Antibody mutations on an acidic face of a DUF4259 protein

The surface this antibody Fv covers on its target, a DUF4259 domain-containing protein from Bacillales, is made of helices and loops rich in aspartate and glutamate. All structures and effects on binding here are computed, not measured.

Target: MGAWGIKAMESDEGLDLLGVIKELLPCETVDLSELMAKLRADDFLYDETVLGLAELYLEFQENGGWDYDYEEEERSLKQVRAFTADRAALEALLQHLKDIWNDIEEGSGERDLVELWQESSSWDEWRAHVQQLMEKLDARLVQER

Starting antibody: VH: EVQLVESGGGLVQPGGSLRLSCAASGFSLAAGWSHWVRQAPGKGLEWVASIHMYTGIKSYADSVKGRFTISADTSKNTAYLQMNSLRAEDTAVYYCARYHRRSLRYWGQGTLVTVSS VL: DIQMTQSPSSLSASVGDRVTITCRASQSIYRLLAWYQQKPGKAPKLLIYSGKRLQSGVPSRFSGSRSGTDFTLTISSLQPEDFATYYCQQDASPPLTFGQGTKVEIK

This is the structural model for those sequences.
């Protein structure tokens, strides 16, 4: 799995997202719709990476940046000054989280990610994290009206 | 369509060196982990080395540590394996593979390295 | 390192037979196991990931299952193109490790 915590940004998938963002440098603005399209083109937009996008977006809005730079990095993520999203992009992101949540609620484990966490001792904590992401995104959509 | 193409294999004497390349196409992103996996004649698969294309984090099998170096050029979406101090037991077909969605999902066709006097 | 003990090392079977190959992990790997098919002179090809998930384009006669640290690849009705060597591989903890392989031969 390549994960060291319950957050998607604590996983190999999180490393992939950081890499995609670093390809956009020195552009100082990241746009959620453009990022999602780029990920989709390479089949990199799926359950784990969608959770990671939500984490990255919300963390940026809350803190004004990220602290994910790794040793041997040639470019710093601190160059990113804005993470923008139009309403449609936020709605698409939230809808995907709702689809994950529906599988959580049904307990069916049809999604690979959900089934893997169901067997973990961190299941309850992971579920709460997914719920929190949805709540924060929903709150931002209300504010963006 | 994703394609991986290995190159750089050949015949080399013990103690010699070779550099293998793995060029990827069909990805718009140089993403994830690249791996080298080798297969000696008539034997099974043995993991050799890995690199994360963006972070440069590397790892090696004990059997090659100190002799082999993995690297990446993200602008060319290419991973490299520099093999030094080659030994007869390094004789194998060397495959590159890309990790994607919880598996080694993409494999090249392999390049043969023969270490013989 | 996590050892993957694969069995049998070889088997002979006829077209239409049900074939079962097993891998046992030396410690818990959850379901983080993949199955590959390799034909002579060719690269390995992914069949199953996450213990039971069928890769796109792989026929439904292939299936994977898990009980604890024991994993099973099943071919429900062997076809002529299925004569190959099969490998399991764990991806739960570095280093990545493979089973020693199971050669499936025509009887």

Numbering is sequential along each chain. Antibody residues are marked heavy or light, and unmarked residues are the target's. Each variant is built on and compared with the template, the best design so far.

What's heavy Y54H + heavy R101S + light L32F likely to do to binding? Likely diminish it greatly. In the template, heavy Y54 rests on G19, heavy R101 pairs with D43, and light L32 touches M1 and L116. The variant has no reliable placement, so its contacts cannot identify a culprit.

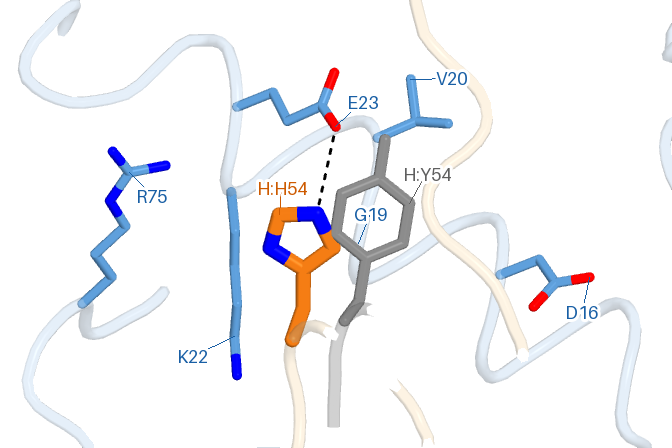
Heavy Y54H near G19 and K22, with the old side chain gray, the new one orange and target residues blue. Here and below, any dashes link polar atoms that lie close in one sampled model; the text follows the consensus of the predictions, so the two can differ.

Would you expect heavy L29I + heavy Y54R to loosen the antibody's hold? Yes, the predicted hold loosens. Heavy I29 meets F44 instead of V20, K38 and D42. Heavy R54 reaches Y70 but sits close to K22, where the like charges may repel.

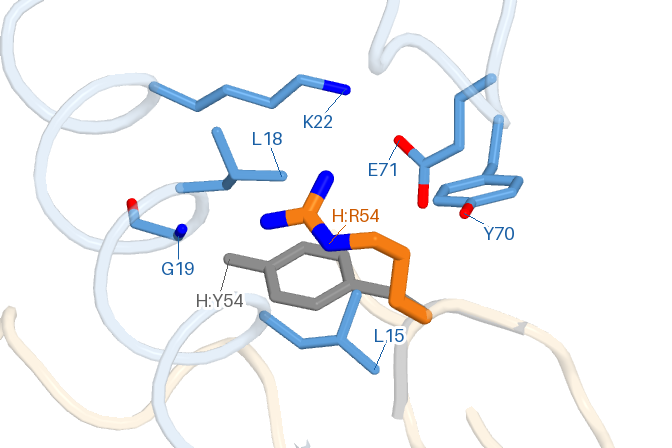
Heavy Y54R near K22 and Y70, with the old binder laid onto the new pose.

How does heavy S28A + heavy Y54M alter the interaction? It leaves the modelled interaction essentially unaltered. Heavy A28 gives up hydrogen bonding to D42, while flexible, uncharged heavy M54 spreads over L15, L18, G19, K22 and Y70. Loss and gain may cancel.

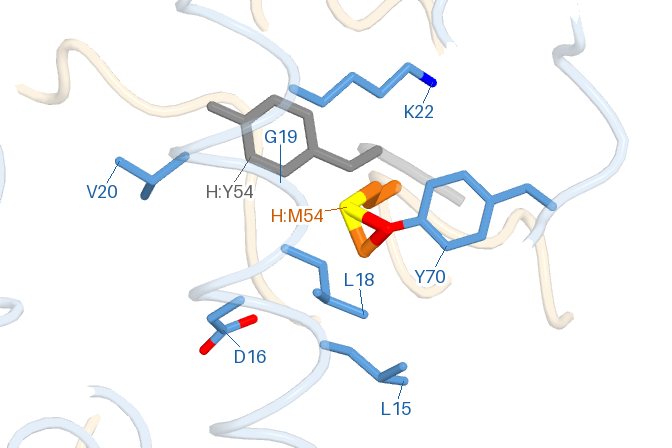
Heavy Y54M near L15, L18, G19, K22 and Y70.

Is binding lost with heavy R101N? Yes, predicted binding declines sharply, and no dependable pose remains. This CDR-H3 arginine forms a salt bridge with D43 and lies against Y46. Asparagine is shorter and neutral, which suggests that reach, charge or both help anchor the loop.

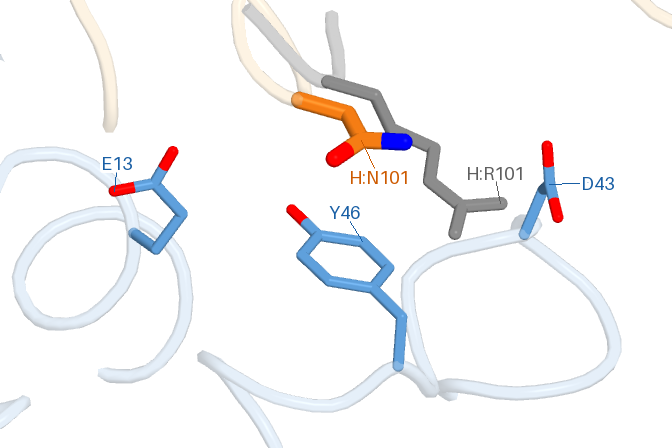
Heavy R101N near D43 and Y46.

Is heavy H52L + light R31V a better binder, a worse one, or equivalent? Roughly equivalent, by prediction. Heavy L52 lets go of L15 and D16, and light V31 trades salt bridges with E115 and E119 for packing on E115 and L116. The pose shifts and heavy R98 pairs with D16, perhaps compensating.

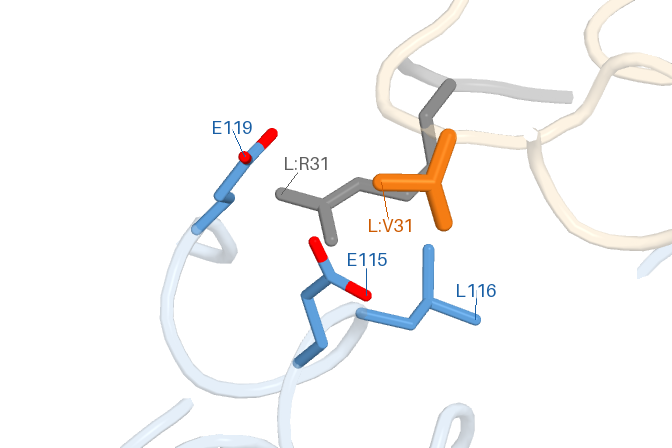
Light R31V near E115, L116 and E119.

What's heavy H52R + heavy H100N likely to do to binding? Likely enhance it, and this variant becomes the template. Histidine at heavy 52 touches L15 and hydrogen-bonds to D16, whereas arginine forms salt bridges with D12 and D16. The smaller heavy N100 leaves F44 but keeps its bond to the D43 backbone, and heavy Y106 now bonds to D43 too.

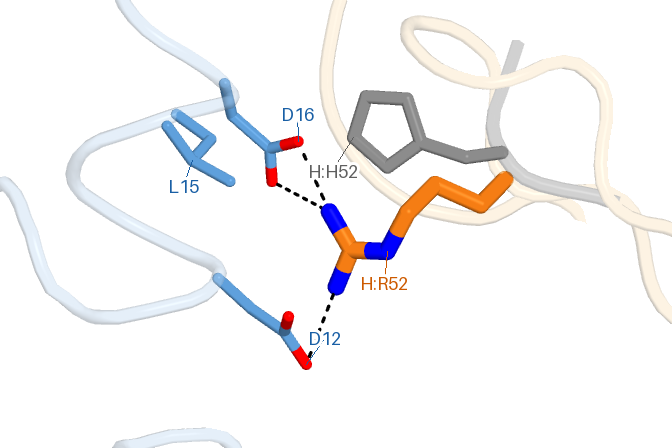
Heavy H52R near D12, L15 and D16.

Would you expect the reversion heavy R52H to loosen the hold? No, the computed hold hardly changes. The salt bridges give way to histidine's earlier contacts with L15 and D16. This points to heavy H100N as the main source of the previous gain. The template keeps heavy R52.

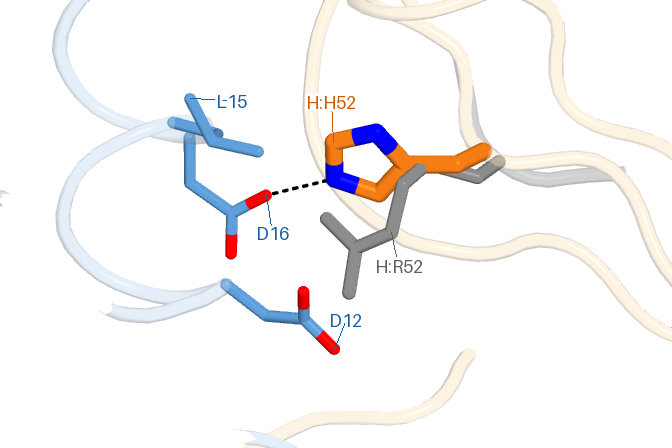
Heavy R52H near D12, L15 and D16.

How does light L32I + light R53W + light D91F alter the interaction? Very little, in the model. Light W53 gives up arginine's salt bridges with D112 and E115, but lies along E110, R111 and D112 and hydrogen-bonds to D112, plausibly a fair exchange. Light 32 and 91 scarcely engage the target before or after.

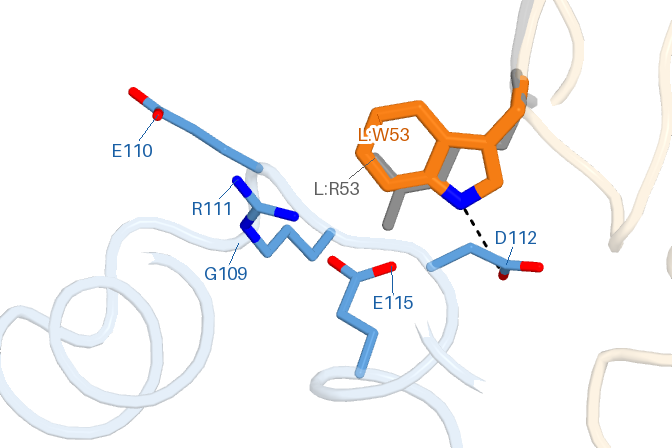
Light R53W near E110, R111, D112 and E115.

Is binding lost with heavy R52L + heavy R101N + light R53M? Yes, predicted binding declines. Heavy L52 drops D12 and D16, heavy N101 keeps Y46 but not D43, and light M53 merely touches D112. Removing so much positive charge from an acidic interface probably hurts, though the blame cannot be divided.

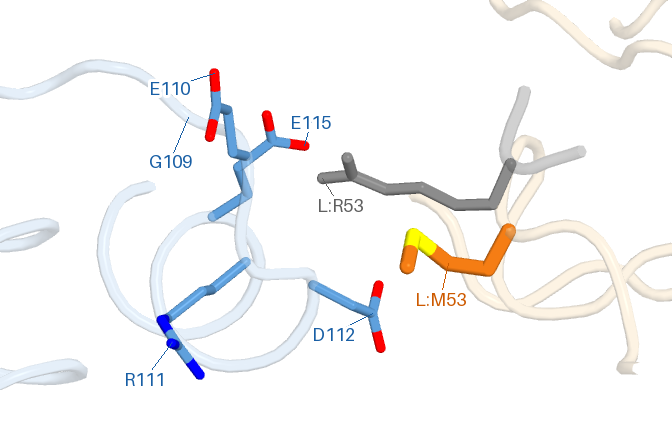
Light R53M near G109, E110, D112 and E115.

Is heavy S28Y + heavy I57Y + light K52H better, worse, or equivalent? About equivalent, as modelled. Heavy Y28 keeps a hydrogen bond to E23 but loses the one to D42, and heavy 57 stays off the target. Light H52 hydrogen-bonds to E115 in place of a salt bridge, so that charge appears dispensable.

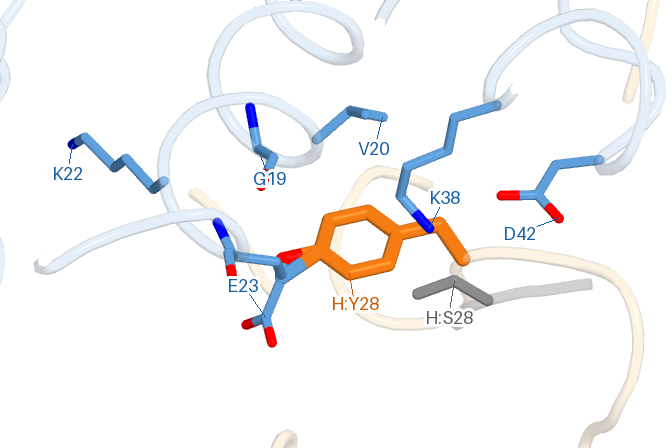
Heavy S28Y near E23 and D42.

What's heavy R102H + light Y30H likely to do to binding? Likely diminish it. Heavy R102 forms salt bridges with both E48 and D112, whereas the shorter, mostly neutral histidine hydrogen-bonds to E48 and touches L116. Light H30 only grazes E119, so the lost bridges are the likelier cause.

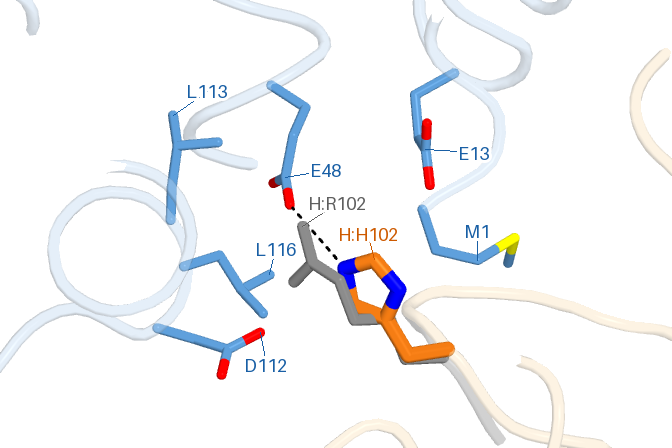
Heavy R102H near E48, D112 and L116.

Would you expect heavy G32V + heavy R52Y + heavy R101Y to loosen the hold? Yes, the predicted hold loosens drastically, leaving no trustworthy pose. The mutations add bulk where the heavy G32 backbone bonds to D16 and remove the arginines paired with D12, D16 and D43. Any of them could contribute.

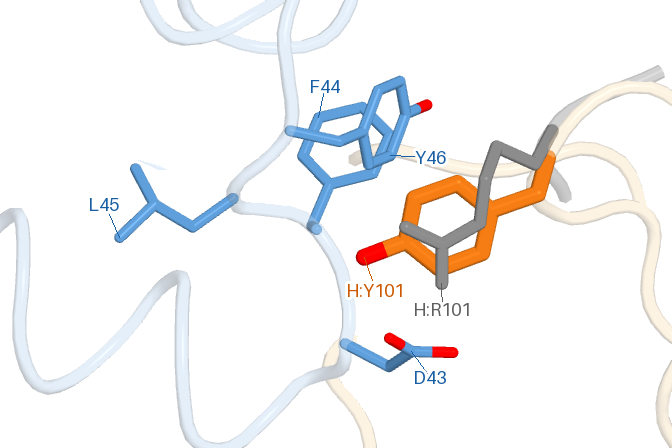
Heavy R101Y near D43 and Y46, with the variant laid onto the earlier design's pose.

How does heavy G32S + heavy R52H alter the interaction? The modelled interaction is diminished. Heavy S32 loses glycine's backbone bond to D16, heavy H52 touches only L15, and heavy N100 releases the D43 backbone. Since heavy R52H alone is tolerated, serine is the suspect, perhaps because CDR-H1 needs glycine's small size or flexibility.

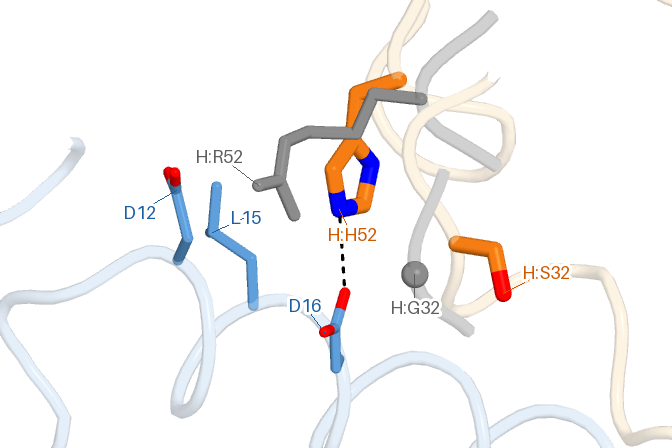
Heavy G32S + heavy R52H near D12, L15 and D16.

Is binding lost with light R31I? No, predicted binding rises greatly, and this variant becomes the template. Arginine's salt bridges with D112, E115 and E119 disappear. Isoleucine packs against D112, E115 and L116, while light L32 gains L116 and light S50 settles against D112. A compact hydrophobic group may seat this loop better on the helix. The earlier valine came with heavy H52L and a shifted pose, which could have masked a similar benefit.

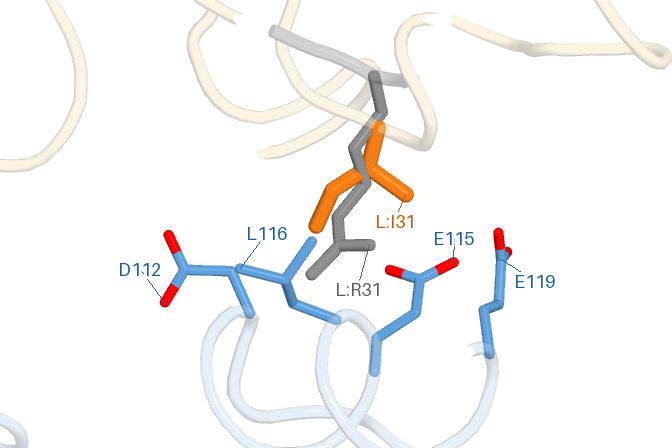
Light R31I near D112, E115, L116 and E119.

Is light I31P + light L32F better, worse, or equivalent? A much worse binder, by prediction. Light P31 retains only L116, and light F32 moves from L116 to M1. Proline may distort CDR-L1, or phenylalanine may crowd it. Light K52 and light R53 regain salt bridges without rescuing the variant.

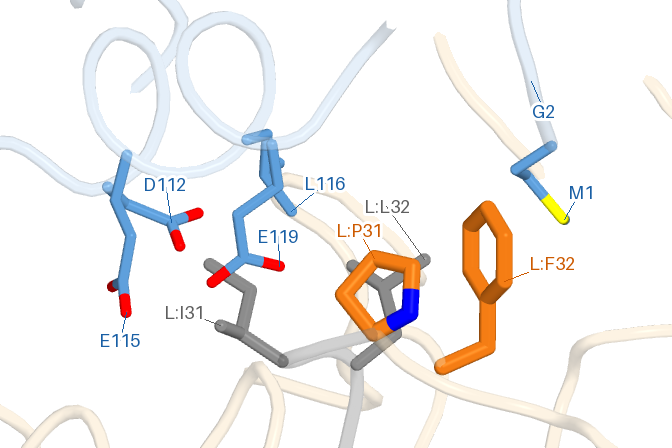
Light I31P + light L32F near M1, D112, E115 and L116.

What's heavy A30V + heavy W33N + heavy I57R likely to do to binding? Likely enhance it, and all three mutations enter the template. Heavy V30 extends alanine's contact with E23 to G19 and V20, and heavy R57 reaches D12 with a new salt bridge. These gains seem to outweigh losing heavy W33's contact with M1 and heavy G32's bond to D16, though no mutation is tested alone.

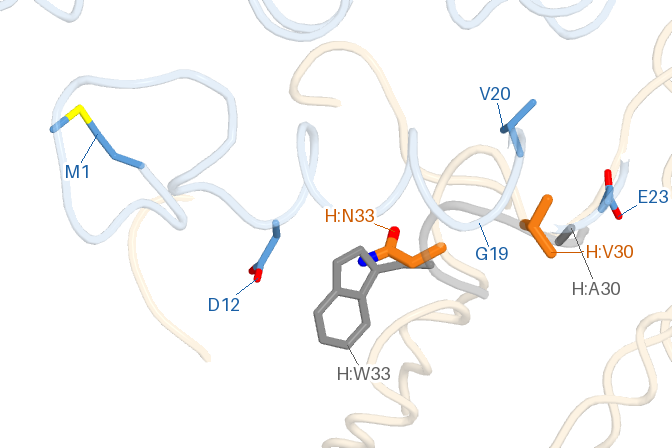
Heavy A30V + heavy W33N near M1, G19, V20 and E23.

Would you expect heavy R102Y to loosen the hold? Yes, the computed hold loosens. Tyrosine hydrogen-bonds to E48 and packs against E48, D112 and L116, but cannot form arginine's salt bridges. As with histidine, a ring appears a poor substitute for positive charge between these acids.

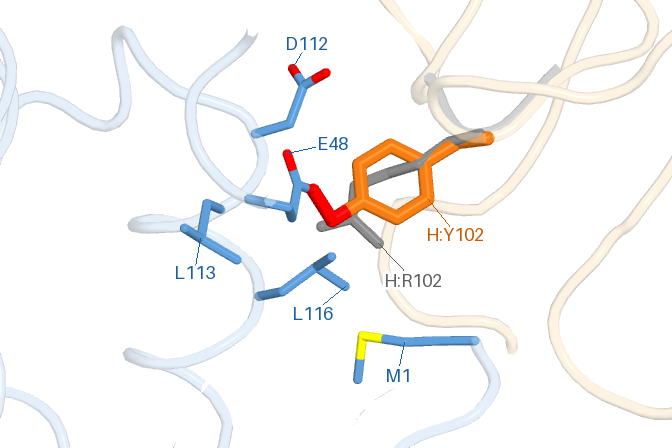
Heavy R102Y near E48, D112 and L116.

The best design carries heavy A30V + W33N + H52R + I57R + H100N and light R31I. It has a confidently modelled interface and is predicted to bind far better than the starting antibody.

Final antibody: VH: EVQLVESGGGLVQPGGSLRLSCAASGFSLVAGNSHWVRQAPGKGLEWVASIRMYTGRKSYADSVKGRFTISADTSKNTAYLQMNSLRAEDTAVYYCARYNRRSLRYWGQGTLVTVSS VL: DIQMTQSPSSLSASVGDRVTITCRASQSIYILLAWYQQKPGKAPKLLIYSGKRLQSGVPSRFSGSRSGTDFTLTISSLQPEDFATYYCQQDASPPLTFGQGTKVEIK

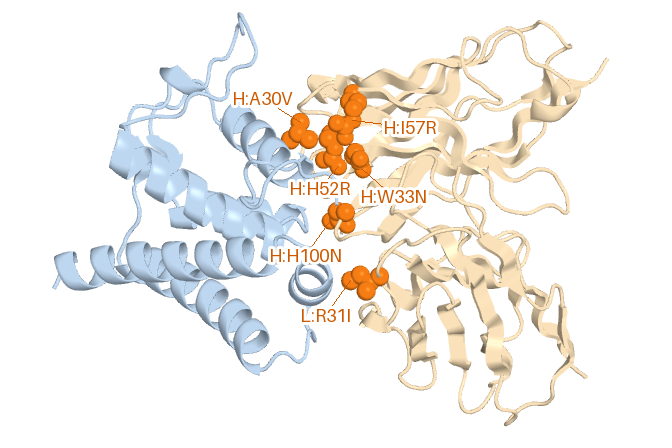
The final complex, with the target pale blue, the antibody pale orange and side chains that differ from the start as orange spheres.

The predictions favor positive charge in particular places: arginine at heavy 102 between E48 and D112, and arginine at heavy 101 beside D43 and Y46, although the latter shows only its Y46 contact in the final model. They also favor a small polar asparagine at heavy 100 against the D43 backbone, and a branched hydrophobic isoleucine at light 31 against E115 and L116, despite the surrounding acids. Valine at heavy 30 over G19 and V20 and arginine at heavy 57 beside D12 are supported only as part of a group. Heavy 52 accepts histidine or arginine, and heavy 28 and light 52 and 53 also allow some variety.

The predictions argue against neutral replacements for heavy R101 or R102 and against enlarging heavy G32. On evidence from combined mutations only, they also discourage a positive charge at heavy 54 near K22, and proline at light 31 with phenylalanine at light 32.